# Mutating a nanobody against an antitoxin Xre/MbcA/ParS-like toxin-binding domain

The target is an antitoxin Xre/MbcA/ParS-like toxin-binding domain-containing protein from Pseudomonadota.

Target sequence: MNQPLFNTVSDDYIGFHKEGVKKVVNFLNFHNNEVSKATGQTVKSIRYDERMPRELKERLEEIGNLINLTANYFQGDLEKTTLWFNTRNPLLGDMSPKEMIAFGRYEKLRKFILNAISGIKP

Starting nanobody: EVQLVESGGGLVQAGGSLRLSCAASGSTFSSFLMRWYRQAPGKQRELVASITNGGSTDYVDSVKGRFTISRDNAENTLYLQMNSLKPEDTAVYYCWDFGGLTSSSDYWGQGTQVTVSS

Both the structures and the verdicts here are computed, not measured: a candidate is called a better or worse binder according to how its interface rates in a predicted structure. Residues are numbered sequentially along each chain, not by an antibody scheme.

## F98P and L101D

Q: Two CDR3 mutations arrive together. The binder's Phe98 lies against the target's Phe74 and Lys80. Its Leu101 sits among Tyr73, Phe74, Trp84, Ile113 and Ala116, and its backbone hydrogen-bonds to Tyr73. What happens when they become proline and aspartate?

A: The pair is predicted to diminish binding severely, and the starting design remains the incumbent. The model finds no trustworthy placement for this candidate, so there are no new contacts to read. A likely reason is that a charged aspartate suits a greasy, aromatic pocket poorly, though the two changes can't be separated.

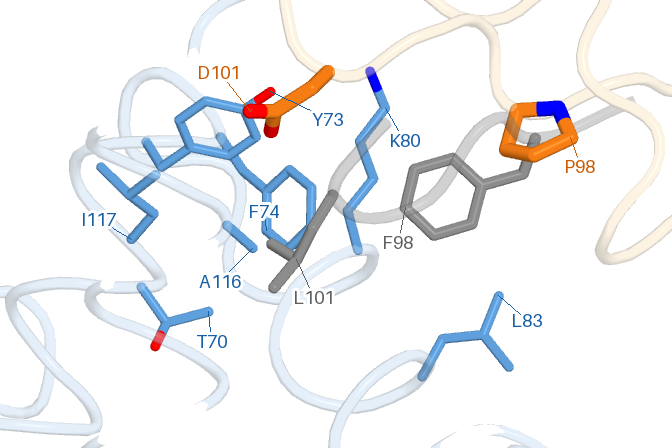
The mutations F98P and L101D near the target's Tyr73, Phe74, Lys80 and Leu83, with old side chains in gray, new ones in orange and target residues in blue. The close-ups each come from a single predicted structure, whose polar contacts are dashed; the text follows the consensus of the predictions, so the two can differ.

## L101F and S103T

Q: Leu101 is changed again, this time to a larger hydrophobic residue, phenylalanine. Alongside it, Ser103, a CDR3 residue that only grazes the target's Tyr73, becomes threonine. Does keeping position 101 greasy help?

A: This candidate is predicted to bind far more weakly, so the incumbent stands. Again the model can't settle on a reliable pose. Phenylalanine is probably too big for the space leucine fills, but S103T may share the blame.

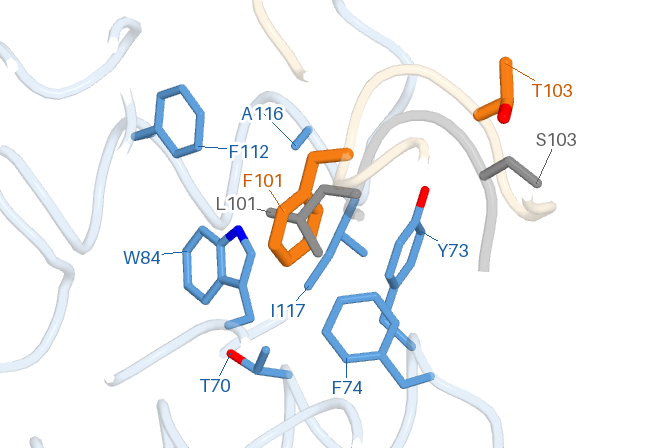
The mutations L101F and S103T, with the target's Tyr73, Phe74, Trp84, Phe112 and Ala116.

## L101I

Q: Isoleucine has the same atoms as leucine, but its side chain branches closer to the backbone. With this single mutation, can it take over Leu101's place among Tyr73, Phe74, Trp84, Ile113 and Ala116?

A: The modelled interface deteriorates badly, and the incumbent is unchanged. No dependable pose emerges, so the lost contacts can't be traced one by one. Since size and greasiness are matched, the shape of leucine itself seems to matter here.

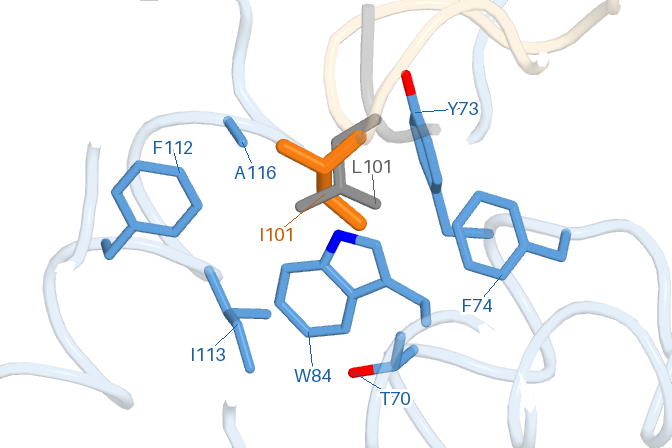
The mutation L101I beside the target's Tyr73, Phe74, Trp84, Phe112, Ile113 and Ala116.

## T102A

Q: Thr102 follows Leu101 in CDR3 and makes only slight contact with the target's Tyr73. Alanine removes its hydroxyl and a methyl group. Is that a small loss?

A: No, the mutation is predicted to be very harmful, and the incumbent holds. The candidate has no pose worth interpreting. The old residue's faint contact doesn't account for so large a drop; losing the polar hydroxyl is one possible cause.

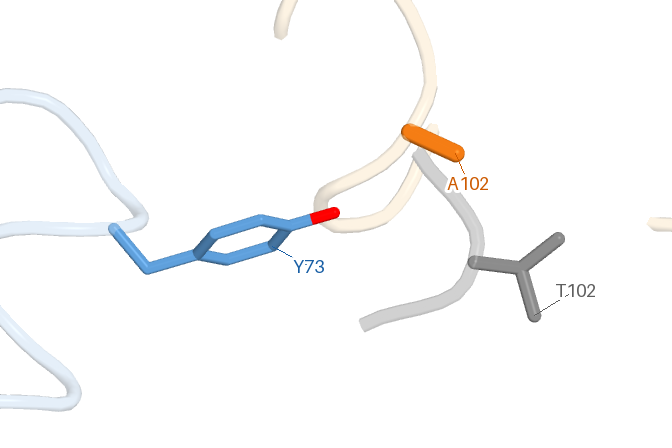
The mutation T102A, laid onto the earlier design's pose, with the target's Tyr73.

## G54D and D106T

Q: Gly54, in CDR2, just brushes the target's Pro90. Asp106, in CDR3, lies against Lys80 and forms a salt bridge with it. What if the glycine becomes aspartate while Asp106 becomes threonine?

A: Binding is predicted to weaken greatly, leaving the incumbent in place. The model offers no pose firm enough to show new contacts. Threonine has no charge with which to answer Lys80, a plausible reason for the fall, but G54D could also contribute.

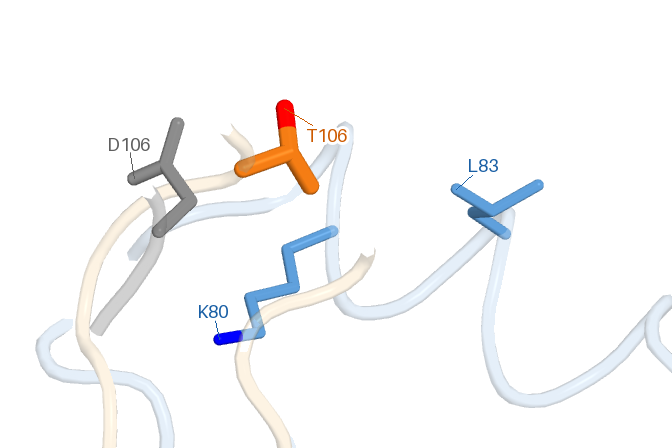
The mutation D106T, with the target's Lys80 and Leu83.

## L101D and T102P

Q: Aspartate returns at position 101, now with proline at 102. As before, Leu101 fills the pocket around Tyr73, Phe74, Trp84, Ile113 and Ala116, while Thr102 lightly meets Tyr73. Does the new partner change the picture?

A: It doesn't: the combination is predicted to be severely harmful, and the incumbent survives. Without a credible pose, neither mutation can be singled out. A negative charge among nonpolar and aromatic side chains remains a reasonable suspect.

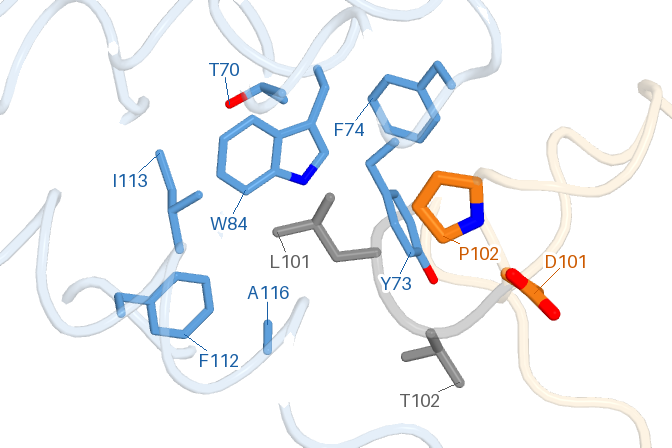
The mutations L101D and T102P, laid onto the earlier design's pose, with the target's Tyr73, Phe74, Trp84, Ile113 and Ala116.

## S56K

Q: Ser56, in CDR2, sits at the edge of the interface, in faint contact with the target's Arg88 and Asp94. Lysine is longer and positively charged. Does it find a partner in Asp94, or a rival in Arg88?

A: The candidate is predicted to bind much more weakly, and the incumbent stays. No reliable pose shows where the lysine goes. Repulsion from the like-charged Arg88 may be part of the answer, though such light contacts explain little.

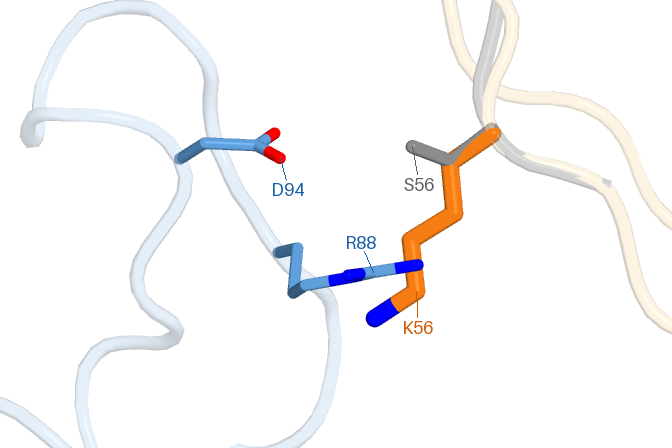
The mutation S56K, laid onto the earlier design's pose, with the target's Arg88 and Asp94.

## R35Q

Q: Arg35, in CDR1, rests against the target's Leu83. Glutamine is shorter and uncharged but still polar. Is that enough to hold the position?

A: The modelled interface worsens dramatically, so nothing is carried forward. The pose is too uncertain to reveal what glutamine touches. The shorter side chain may lose its reach to Leu83, yet that single contact hardly explains the size of the drop.

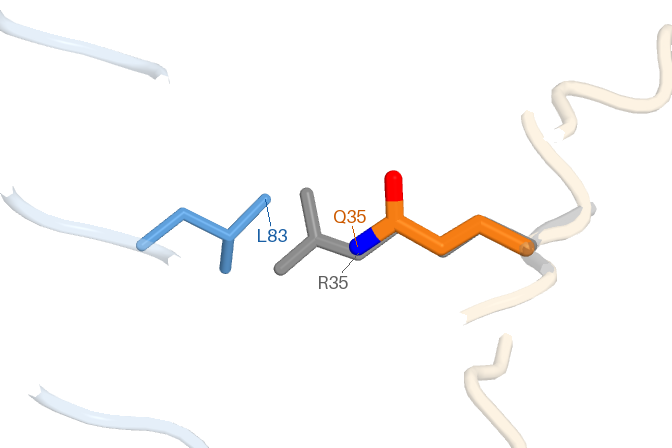
The mutation R35Q, laid onto the earlier design's pose, with the target's Leu83.

## S104G

Q: Ser104, in CDR3, lies against the target's Tyr73 and Phe74, and its backbone hydrogen-bonds to Lys80. Glycine takes away the whole side chain. Does the interface miss it?

A: Apparently not: this mutation is predicted to boost binding, and the candidate becomes the new incumbent. Gly104 keeps the backbone hydrogen bond to Lys80 but gives up the contacts with Tyr73 and Phe74. Perhaps this spot beside two aromatic rings simply favors less bulk.

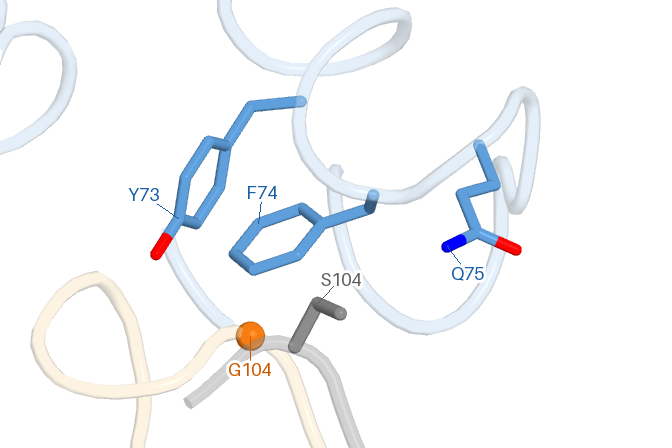
The mutation S104G beside the target's Tyr73, Phe74 and Gln75.

## F32Y

Q: The incumbent now carries Gly104. In its CDR1, Phe32 lies against the target's Trp84, Thr87 and Asn89. Tyrosine keeps the aromatic ring and adds a hydroxyl. Does the extra polar group pay off?

A: The candidate is predicted to bind more weakly, and the incumbent with Gly104 remains. Tyr32 keeps all three contacts, and its side chain even gains hydrogen bonds to the backbone of Trp84 and Thr87. The contacts therefore don't explain the loss; the cost of burying a polar hydroxyl might.

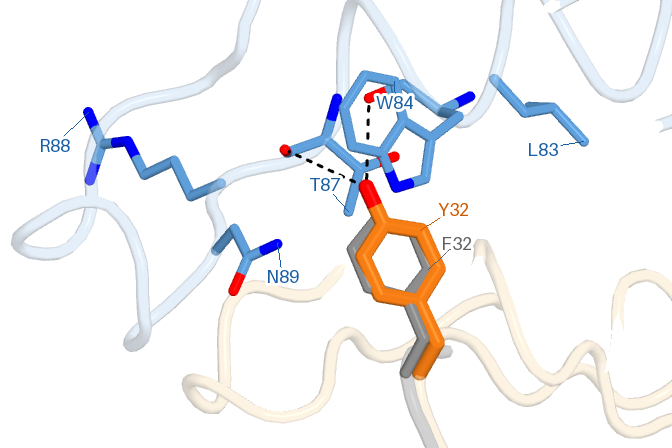
The mutation F32Y, with the target's Leu83, Trp84, Thr87, Arg88 and Asn89.

## F98I

Q: Phe98 meets the target's Phe74 and Lys80 from CDR3. Isoleucine is also hydrophobic, but it has no ring. Is greasiness enough?

A: The mutation is predicted to be strongly harmful, and the incumbent is kept. No new contacts can be trusted, because the model doesn't commit to a pose. The likely loss is the flat aromatic surface that phenylalanine offers to Phe74 and Lys80.

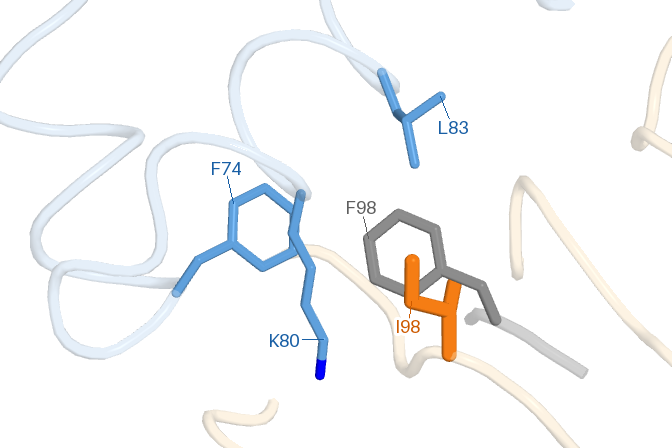
The mutation F98I beside the target's Phe74, Lys80 and Leu83.

## G100R

Q: Gly100, in CDR3, has no side chain and skims past the target's Tyr73, Phe74 and Trp84. Arginine puts a long, positively charged one there. Can the aromatic surroundings accommodate it?

A: Binding is predicted to drop sharply, so the incumbent is untouched. The pose is not dependable enough to place the arginine. Its bulk is the simplest explanation, in a spot where the binder has only a glycine.

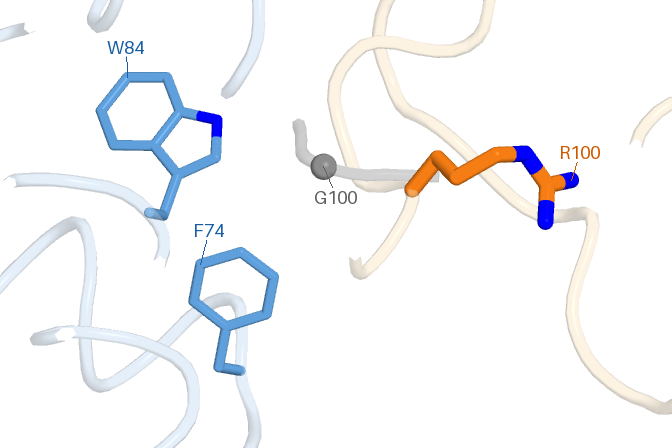
The mutation G100R, with the target's Phe74 and Trp84.

## F32I and G100M

Q: Here Phe32, which touches Trp84, Thr87 and Asn89, becomes isoleucine, and Gly100, close to Tyr73, Phe74 and Trp84, becomes methionine. Do two uncharged, hydrophobic replacements fare well?

A: The modelled interface collapses, and the incumbent continues. With no convincing pose, the damage can't be assigned to either change. Isoleucine lacks the aromatic ring and methionine adds bulk, and either could be at fault.

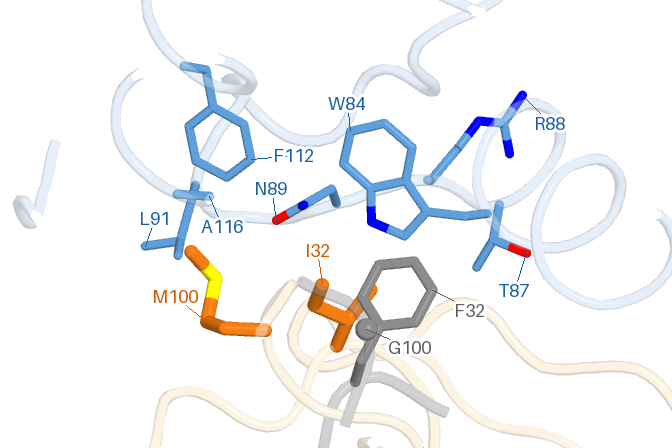
The mutations F32I and G100M near the target's Trp84, Thr87, Arg88, Asn89 and Phe112.

## L33G and T102V

Q: Leu33, in CDR1, lies against the target's Leu83; glycine would leave nothing there. Thr102, near Tyr73, becomes valine, which has a similar shape but no hydroxyl. What does the pair do?

A: It is predicted to diminish binding heavily, and the incumbent stays put. The model gives no firm pose. Losing the hydrophobic side chain that meets Leu83 probably hurts, but T102V can't be cleared.

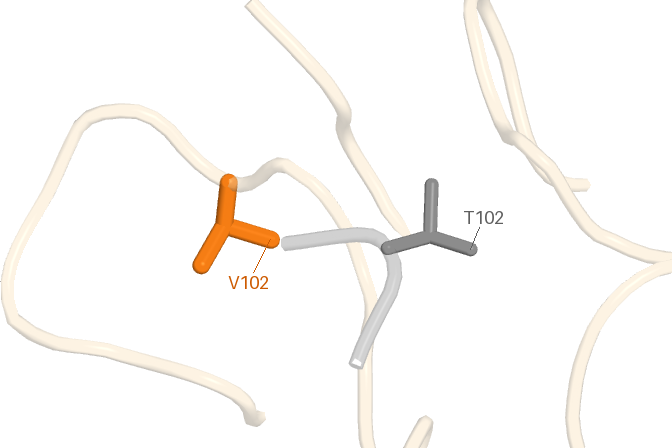
The mutation T102V, laid onto the earlier design's pose, with no target residue close enough to be drawn.

## T102F

Q: Thr102 makes only a passing contact with Tyr73. Could a large aromatic side chain, phenylalanine, make more of that neighbor?

A: The candidate is predicted to bind far more weakly, so the incumbent is retained. Any contact the ring might make is unknown, since no pose stands out. Phenylalanine is both bulkier than threonine and without its hydroxyl, and either difference may matter.

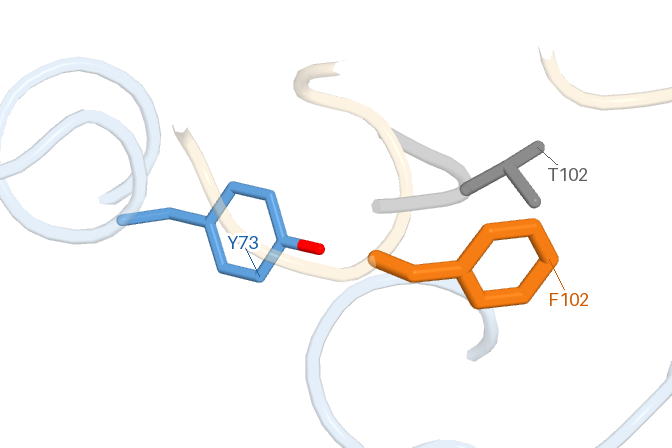
The mutation T102F, laid onto the earlier design's pose, with the target's Tyr73.

## R35Q with Gly104 in place

Q: The same CDR1 mutation is now made in the incumbent with Gly104. Arg35 still lies against the target's Leu83. Does the altered CDR3 make glutamine acceptable?

A: It is predicted to be very harmful here too, and the incumbent holds its place. Once more the pose is unreliable. Glutamine's shorter reach and missing charge are possible reasons, but the contact with Leu83 alone doesn't explain so big an effect.

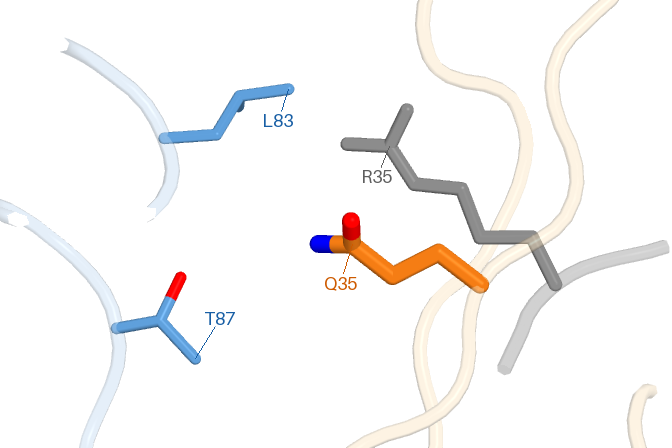
The mutation R35Q in the design carrying Gly104, with the target's Leu83 and Thr87.

## G100N and G104F

Q: Two CDR3 glycines gain side chains. Gly100 passes close to Tyr73, Phe74 and Trp84, while Gly104 hydrogen-bonds to Lys80 through its backbone. Can asparagine and phenylalanine fit in their places?

A: The pair is predicted to weaken binding severely, and the incumbent is not displaced. No pose is solid enough to show what the new side chains meet. Added bulk is the likely problem, though which position suffers more is unclear.

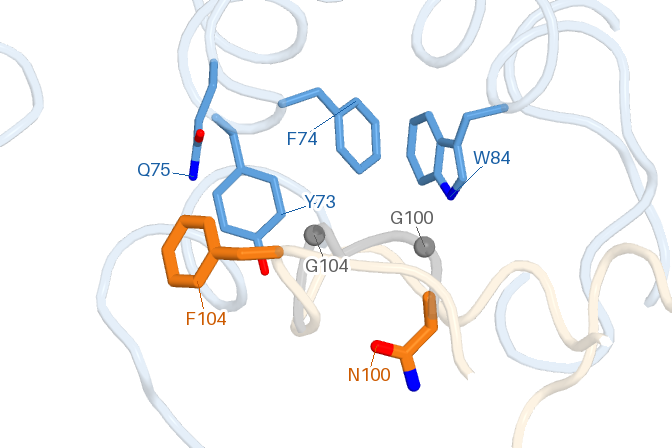
The mutations G100N and G104F, with the target's Tyr73, Phe74, Gln75 and Trp84.

## L33M and T102S

Q: Leu33, resting against the target's Leu83, becomes methionine, which is also hydrophobic but more flexible. Thr102, near Tyr73, becomes serine, which is smaller but keeps a hydroxyl. How do these two milder changes do?

A: The modelled interface improves, and this candidate becomes the incumbent. Met33 still meets Leu83, and the backbone of Ser102 now hydrogen-bonds to Lys121. Leu101 gains contact with Phe112, while Phe32 loses Asn89 and Gly104 loses its backbone hydrogen bond to Lys80. Both replacements preserve the character of the originals, which may be why they are tolerated; their separate effects are unknown.

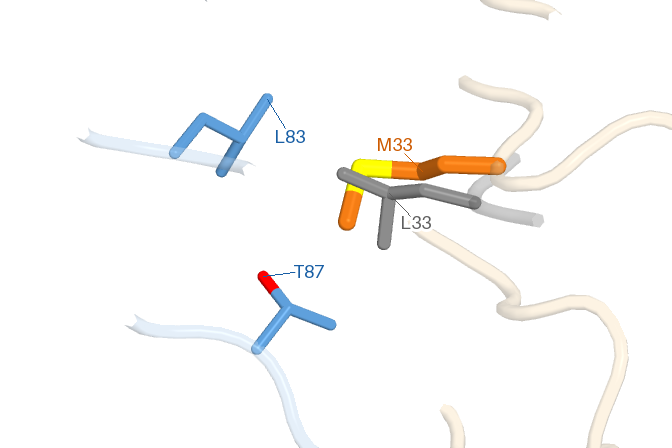
The mutation L33M, with the target's Leu83 and Thr87.

## The overall best design

The last incumbent is the overall best. It carries L33M, T102S and S104G, and is predicted to bind far more tightly than the starting nanobody, with moderate confidence in its modelled interface.

Final nanobody: EVQLVESGGGLVQAGGSLRLSCAASGSTFSSFMMRWYRQAPGKQRELVASITNGGSTDYVDSVKGRFTISRDNAENTLYLQMNSLKPEDTAVYYCWDFGGLSSGSDYWGQGTQVTVSS

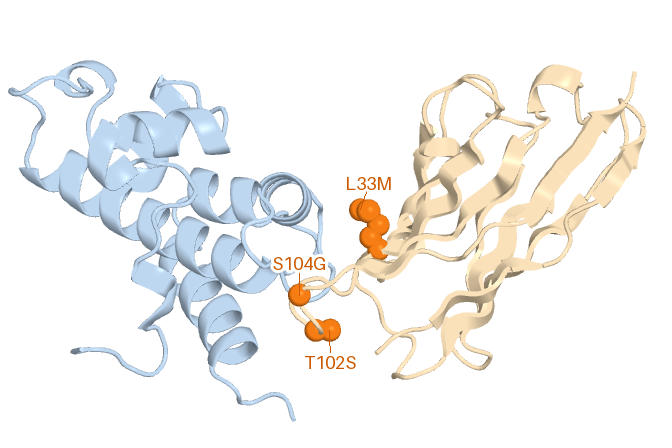
The whole final complex, with the target in pale blue, the binder in pale orange, and the side chains that differ from the start as orange spheres.

## What this target wants from a binder

The predictions favor a compact, hydrophobic CDR3 centered on Leu101, which sits among Tyr73, Phe74, Trp84, Phe112, Ile113 and Ala116 of the target. Leucine looks hard to replace: isoleucine fails alone, and phenylalanine and aspartate fail in pairs. Nearby, position 98 favors an aromatic side chain against Phe74 and Lys80. An acidic residue at 106 suits Lys80, although its loss was tested only together with G54D.

Around these anchors, small is favored. Glycine is preferred to serine at 104, and every larger residue tried at 100 accompanies a steep predicted loss, with only arginine tested alone. Position 102 favors a small residue with a hydroxyl: alanine and phenylalanine each fail alone, while serine appears in the best design.

In CDR1, the predictions favor phenylalanine at 32, facing Trp84 and Thr87, over tyrosine. A flexible hydrophobic residue, leucine or methionine, suits position 33 against Leu83. Arginine is best kept at 35, for reasons the contacts leave open. In CDR2, a lysine at 56, near Arg88, is best avoided.

The broad caution is against placing charge or bulk where the binder meets the target's aromatic cluster, and against assuming that a faint contact marks a position free to change.